# Reading a nanobody interface on an Endozoicomonadaceae calcium-binding protein

A phenylalanine ends the target chain, presenting its ring beside a site built from helices, acidic residues and tyrosine-bearing loops. The target was a calcium-binding protein from Endozoicomonadaceae, possibly just one domain of it, and the binder was a nanobody. All structures and outcomes here were computed, and none was tested experimentally.

Target: MDIQHQPSMQNLIEDEIVVDCYDSEEVVSGWYHWLYDQMKFPFTARCIHETRGSLLRVDETVTVTDMGDMDECDAGMRVLIEWKDRTCSVPLEQLVYEGEDKNTQQAIKVWNYWMQQGYSF

Starting nanobody: QVQLVESGGGLVQAGGSLRLSCGASGTTFGILAMGWYRQASGKQRELVASIWSSGRTHYADSVKGRFTISRDNAKNTVYLQMNSLKPEDTAVYYCKALQVDLGRPTDYWGQGTQVTVSS

The two are predicted to dock like this:
Amino acid sequence: MDIQHQPSMQNLIEDEIVVDCYDSEEVVSGWYHWLYDQMKFPFTARCIHETRGSLLRVDETVTVTDMGDMDECDAGMRVLIEWKDRTCSVPLEQLVYEGEDKNTQQAIKVWNYWMQQGYSF
Amino acid sequence: QVQLVESGGGLVQAGGSLRLSCGASGTTFGILAMGWYRQASGKQRELVASIWSSGRTHYADSVKGRFTISRDNAKNTVYLQMNSLKPEDTAVYYCKALQVDLGRPTDYWGQGTQVTVSS
């Protein structure tokens, strides 16, 4: 993944997603609601890396059905997946979207940009 | 992990000016925004001004046109230039930083500096 600064995504985040947010709780809420509005559930996604606390393996395909609970998103956005007849919560950054819905494509791309950027003041 | 040090508070006559400074140190990577809040005796803490890593600023209505927030990126420092001060501006002024690390936002606060505007 490319971690280079991309001014258009920086502007989108500050102008739309976290606009008028002044503390960490508001930033989490801004992201949660923006992602929920943008992504078209359900969608198919593929695991791109493994992480502790998630059973997904690289290249596993899952159906993402919903956002996770907002109170579980303070350390990163989580989504609900349908996996082996179970509903599980996984980090959104663990997944890549390869479908055709442009709003879902953009939402996940912008979230991953946010996850990987070190802001410099 | 972010430490904020405020300076520049004090006693000033109405109509006067003060400049507050807030230096950030420690792990200053990922600071998305810094700003100033104030708390007058018996009142809730309120946002005064904020400045974002992009340079975008926001001001409370009560200070627009009188206060200016600015930054010095090389020093990780923000300033609040306070002009045309009124007795109603009397408060403890707190610096705040909003840091983001791996997508997780965290708030950091300074200890506060007293600003007193006499009639």

Numbering is sequential along each chain, rather than by an antibody scheme. Every substitution was made in the binder, on the best design so far, called the baseline.

## 1. S54→K and L102→P

Of the two, baseline and mutant, the better predicted binder was the baseline. In CDR2, K54 traded serine's hydrogen bond to target E14 for salt bridges with E14 and D15, while CDR3 position 102 stayed peripheral. Binder I31's backbone neighborhood was untouched by these substitutions, but I51 lost target F121 and R56 lost its bond to the target E14 backbone. Complementary charge did not suffice in this pair.

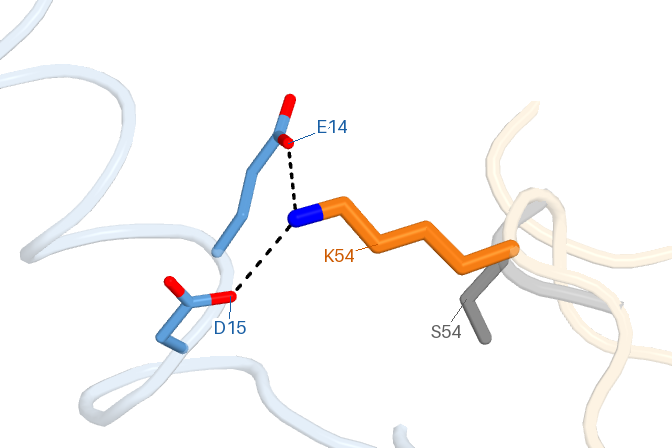
S54→K near target E14 and D15, with the old binder overlaid on the new pose: old side chain gray, new orange, target blue. Only one of the repeated predictions is pictured each time, with dashes for its possible hydrogen bonds; the text goes by what most predictions agree on, which may be fewer bonds.

## 2. S53→L and D107→E

This mutant was predicted to bind far worse, with no reliable pose. Binder S53 had rested against target F121, while D107 had hydrogen-bonded to the backbone and side chain of target S24. Extra length could have disrupted either fit.

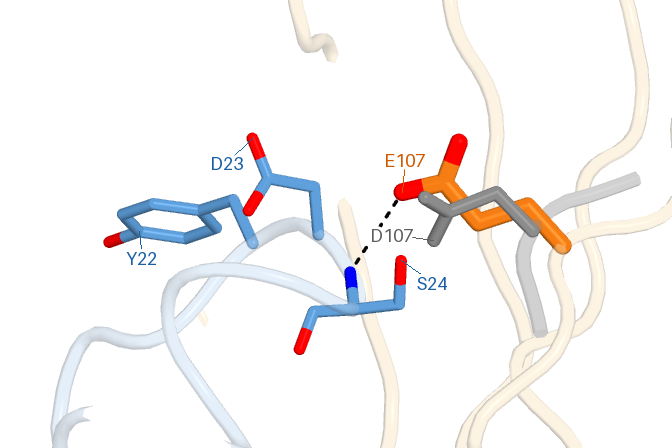
D107→E beside target Y22, D23 and S24.

## 3. G30→E and L98→Q

The model expected binding to fall sharply and could not place the binder confidently. G30 in CDR1 had shared a backbone hydrogen bond with target Y119, and L98 in CDR3 had packed against target S24. Losing glycine's flexibility or leucine's nonpolar surface might have been responsible.

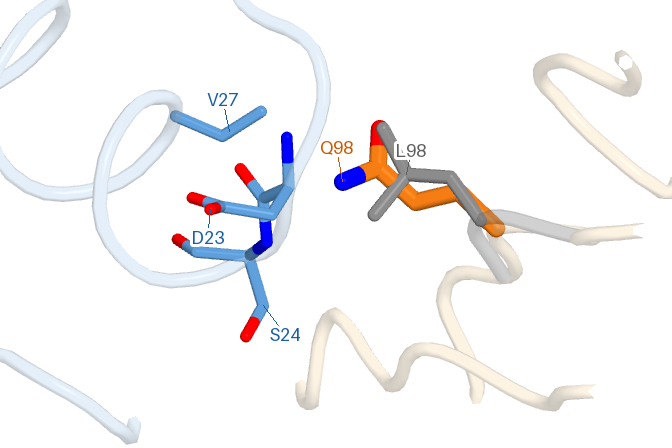
L98→Q overlaid on the earlier pose, near target D23, S24 and V27.

## 4. G103→W

The predicted verdict was much weaker binding, again without a dependable pose. G103 in CDR3 had hydrogen-bonded through its backbone to target W114. A large indole probably lacked room or disfavored the loop shape behind that bond.

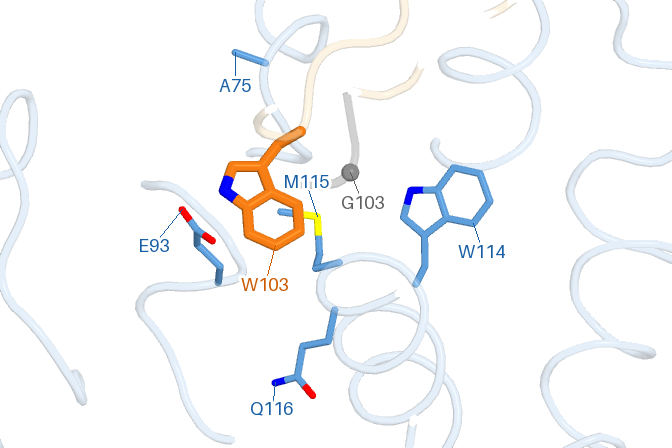
G103→W near target A75, W114 and M115.

## 5. W52→F

The model rated this a probable improvement. In CDR2, tryptophan had packed against target E14 and V18, whereas phenylalanine met target Y22. Binder S50 also reached Y22 and L98 reached target D23 and V27, although framework Y37 lost its bond to the Y22 backbone. The smaller ring may have allowed closer seating. F52 joined the baseline.

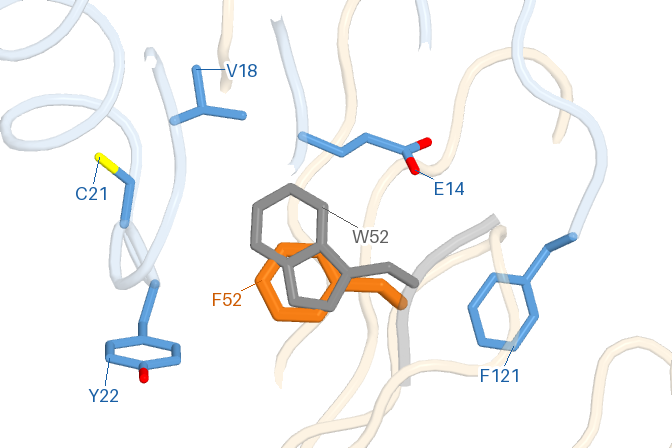
W52→F among target E14, V18 and Y22.

## 6. S50→W

Predicted binding improved, tentatively. Both residues at this CDR2 position touched target Y22, but tryptophan offered a much broader face, which plausibly outweighed the loss of binder H58's hydrogen bond to that tyrosine. W50 was carried forward.

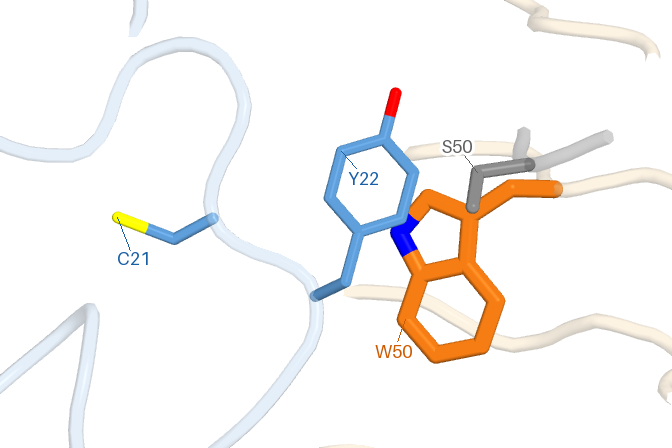
S50→W beside target C21 and Y22.

## 7. M34→F and L98→P

Between baseline and mutant, the prediction favored the baseline by far, and the mutant had no convincing pose. Binder M34 had contacted target F121, and L98 had covered target D23, S24 and V27. A rigid ring might have crowded F121, or proline might have distorted CDR3.

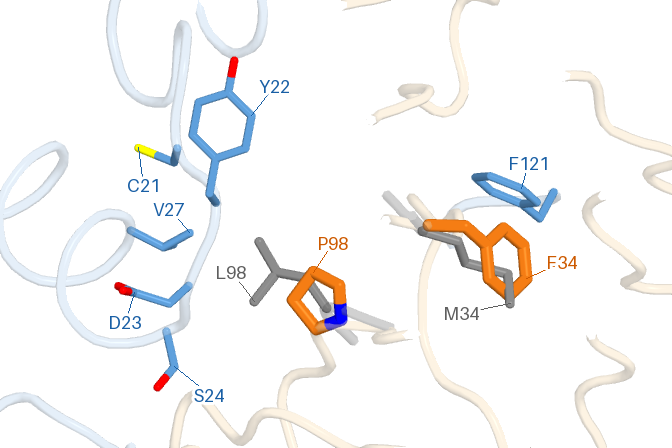
L98→P and M34→F overlaid on the earlier pose, near target D23, S24, V27 and F121.

## 8. L102→N

This mutant was expected to bind about as well as the baseline, which stayed. Leucine and asparagine both merely grazed target M115, suggesting that polarity mattered little at this edge.

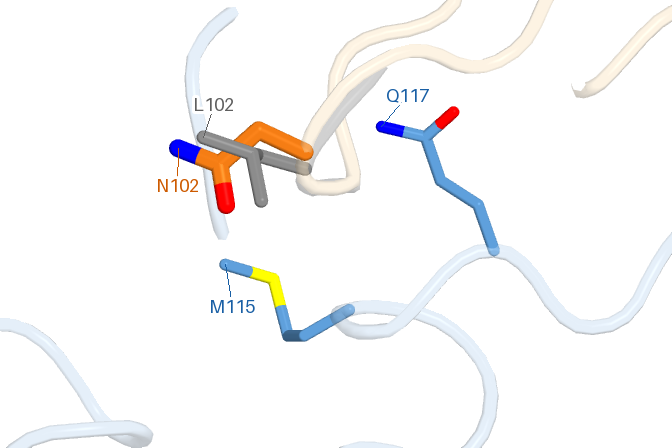
L102→N near target M115 and Q117.

## 9. S54→P and P105→F

The model expected a steep fall in binding. Binder P54 packed against target E14. In CDR3, F105 kept proline's contacts with target S24, V27 and V28 and added W114 and D74, but binder G103 lost its bond to W114. The ring may have displaced the loop, though P54 could share the blame.

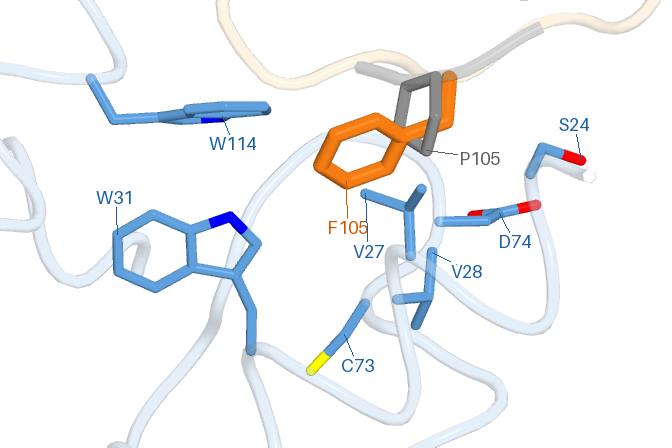
P105→F among target S24, V27, V28, D74 and W114.

## 10. F29→L

The computed verdict on binding was steady, so the baseline stood. In CDR1, leucine packed against target Y119, which phenylalanine had only brushed, but the closer contact brought no evident benefit.

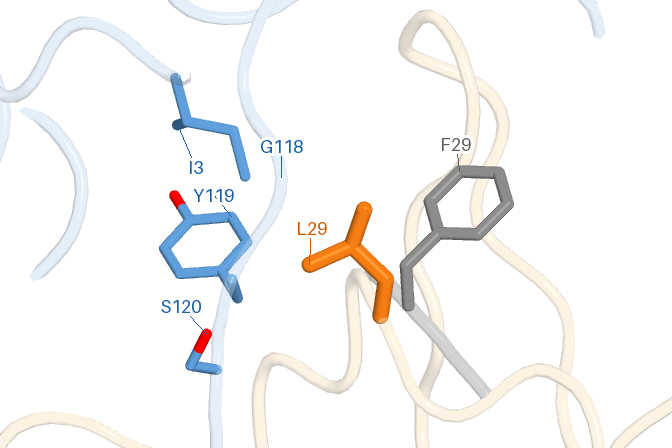
F29→L near target Y119 and S120.

## 11. I31→L and G103→V

The model pointed to a probable, severe impairment. In CDR1, L31 lost isoleucine's packing on target F121, while V103 lost glycine's backbone bond to target W114. This echoed G103→W, although either substitution could have contributed here.

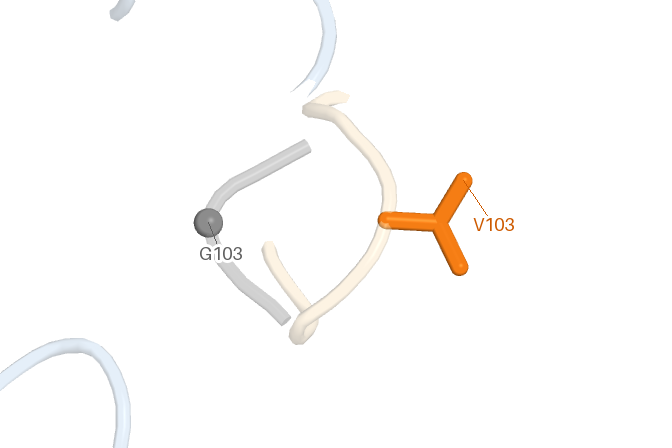
G103→V with the old binder overlaid on the new pose, and no target residue close enough to draw.

## 12. W50→K

Binding was predicted to be greatly reduced. Lysine hydrogen-bonded to the backbone of target C21 but abandoned tryptophan's packing on target Y22. Binder Y37 made contact with Y22 without rescuing the result. Like the earlier serine, lysine lacked the broad face this spot seemed to favor.

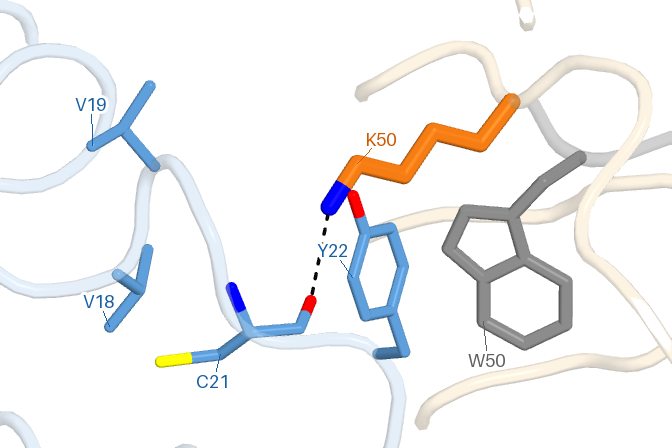
W50→K near target V19, C21 and Y22.

## 13. L98→Y

Of the two designs, the baseline was much the better predicted binder. Tyrosine kept target V27 but lost D23 and S24. The pose shifted, and CDR1 lost contacts with target Y119 and F121, suggesting that an oversized ring here could unseat a different loop.

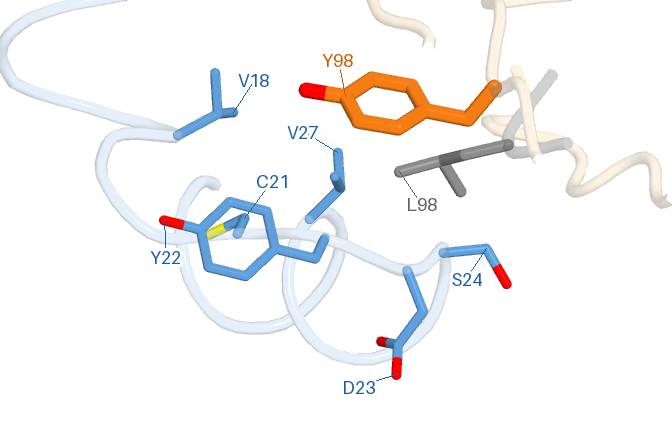
L98→Y near target Y22, D23, S24 and V27.

## 14. S54→N and L98→I

This mutant was predicted to bind better. Where serine had only skimmed target E14, N54 hydrogen-bonded to target N11, E14 and D15, as suited an amide that both donates and accepts. I98 kept target D23 and V27 and exchanged S24 for Y22. Binder S53 also bonded to E14, and R56 formed a salt bridge with D15. Both substitutions entered the baseline, their separate contributions unresolved.

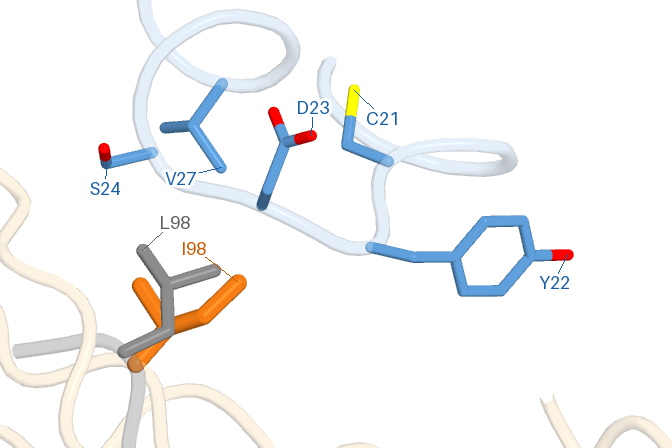
L98→I beside target Y22, D23 and V27.

## 15. F29→S and P105→V

The model expected binding to fall. Binder position 29 had little target contact either way. V105 retained target S24, V27 and V28, yet binder G103 lost its bond to target W114, as in the mutant carrying F105. Proline may have braced the loop, though neither mutant isolated it.

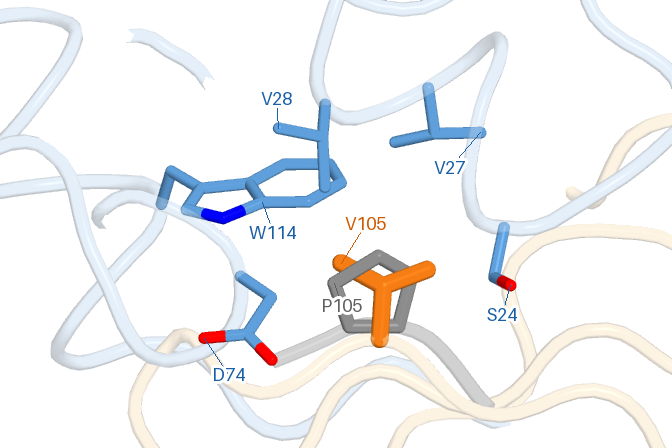
P105→V near target S24, V27, V28 and W114.

## 16. I98→L and D107→R

The predicted verdict was far poorer binding. Binder L98 lost target V27. R107 formed salt bridges with target D23 and E25 but gave up aspartate's hydrogen bonds to S24, and binder I31, R71 and N73 left target F121. Since leucine had served in earlier baselines, arginine was the likelier cause, despite its attractive charge.

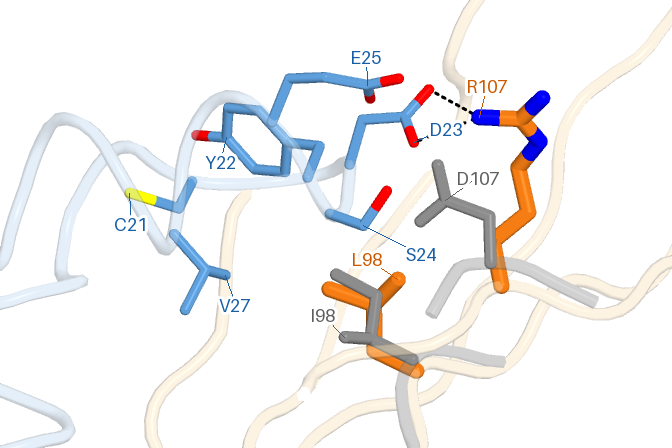
I98→L and D107→R near target D23, S24, E25 and V27.

## 17. R104→K

The model called this a probable wash, and the baseline stayed. In CDR3, arginine had formed a salt bridge with target D74 and packed against A75, whereas lysine scarcely reached D74. Those contacts apparently contributed little.

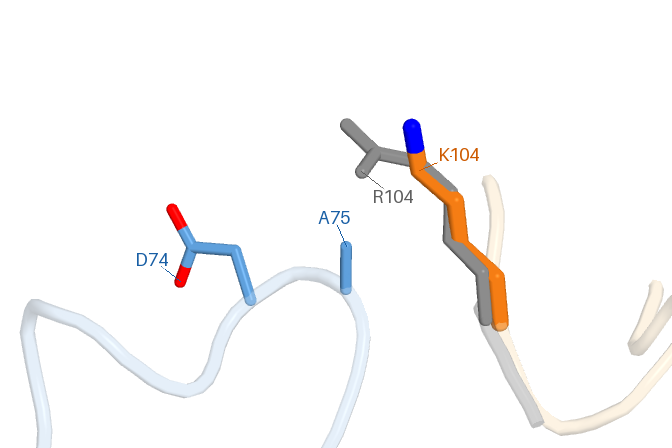
R104→K near target D74 and A75.

## 18. T28→I

Predicted binding was unchanged, tentatively, and the substitution was not kept. In CDR1, threonine had just grazed target F121 and isoleucine made no lasting contact, consistent with a position outside the interface's core.

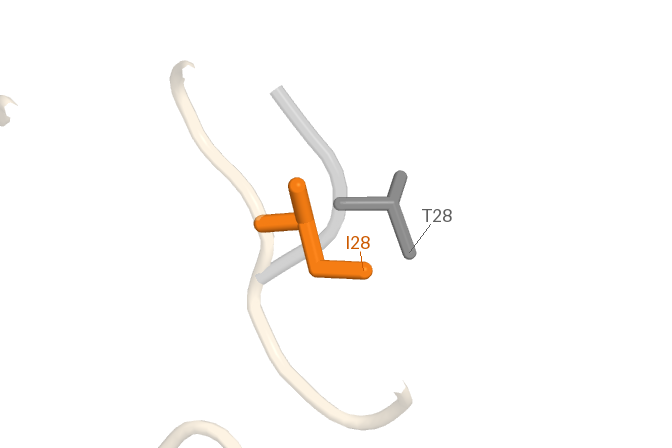
T28→I with the old binder overlaid on the new pose, and no target residue close enough to draw.

## The resulting design

The best design was mutant 14, carrying S50→W, W52→F, S54→N and L98→I. It was predicted to bind far better than the start, through a confidently modelled interface in which binder F52 rested against target E14 and V18.

Final nanobody: QVQLVESGGGLVQAGGSLRLSCGASGTTFGILAMGWYRQASGKQRELVAWIFSNGRTHYADSVKGRFTISRDNAKNTVYLQMNSLKPEDTAVYYCKAIQVDLGRPTDYWGQGTQVTVSS

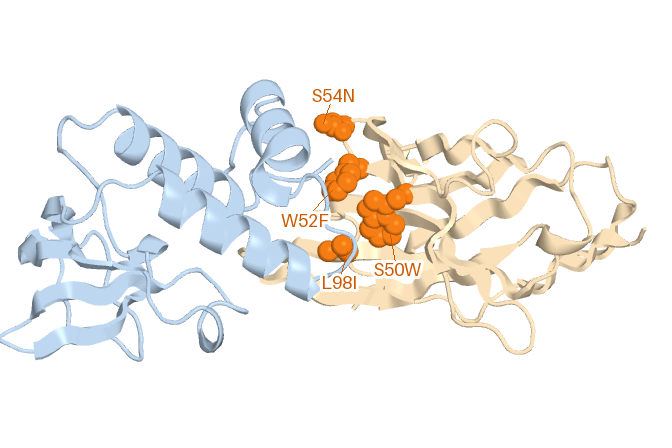
The final complex, with the target pale blue, the binder pale orange and side chains differing from the start as orange spheres.

## What this target wants

The predictions favored nonpolar cover around target Y22: a broad aromatic at binder 50, phenylalanine rather than tryptophan nearby at 52, and a branched aliphatic residue at 98. Target N11, E14 and D15 were well matched by asparagine at binder 54, supported by S53 and R56.

The favored designs also kept binder G103 bonded to target W114, P105 against target V27 and V28, D107 bonded to target S24, and I31 with framework R71 and N73 around target F121. Binder positions 28, 29, 102 and 104 each tolerated a substitution without predicted gain.

The predictions argued against bulk at binder 103, tyrosine at 98 and lysine at 50. More tentatively, they discouraged replacing P105 or trading hydrogen bonds at 54 and 107 for long, positive side chains, even on this acidic surface.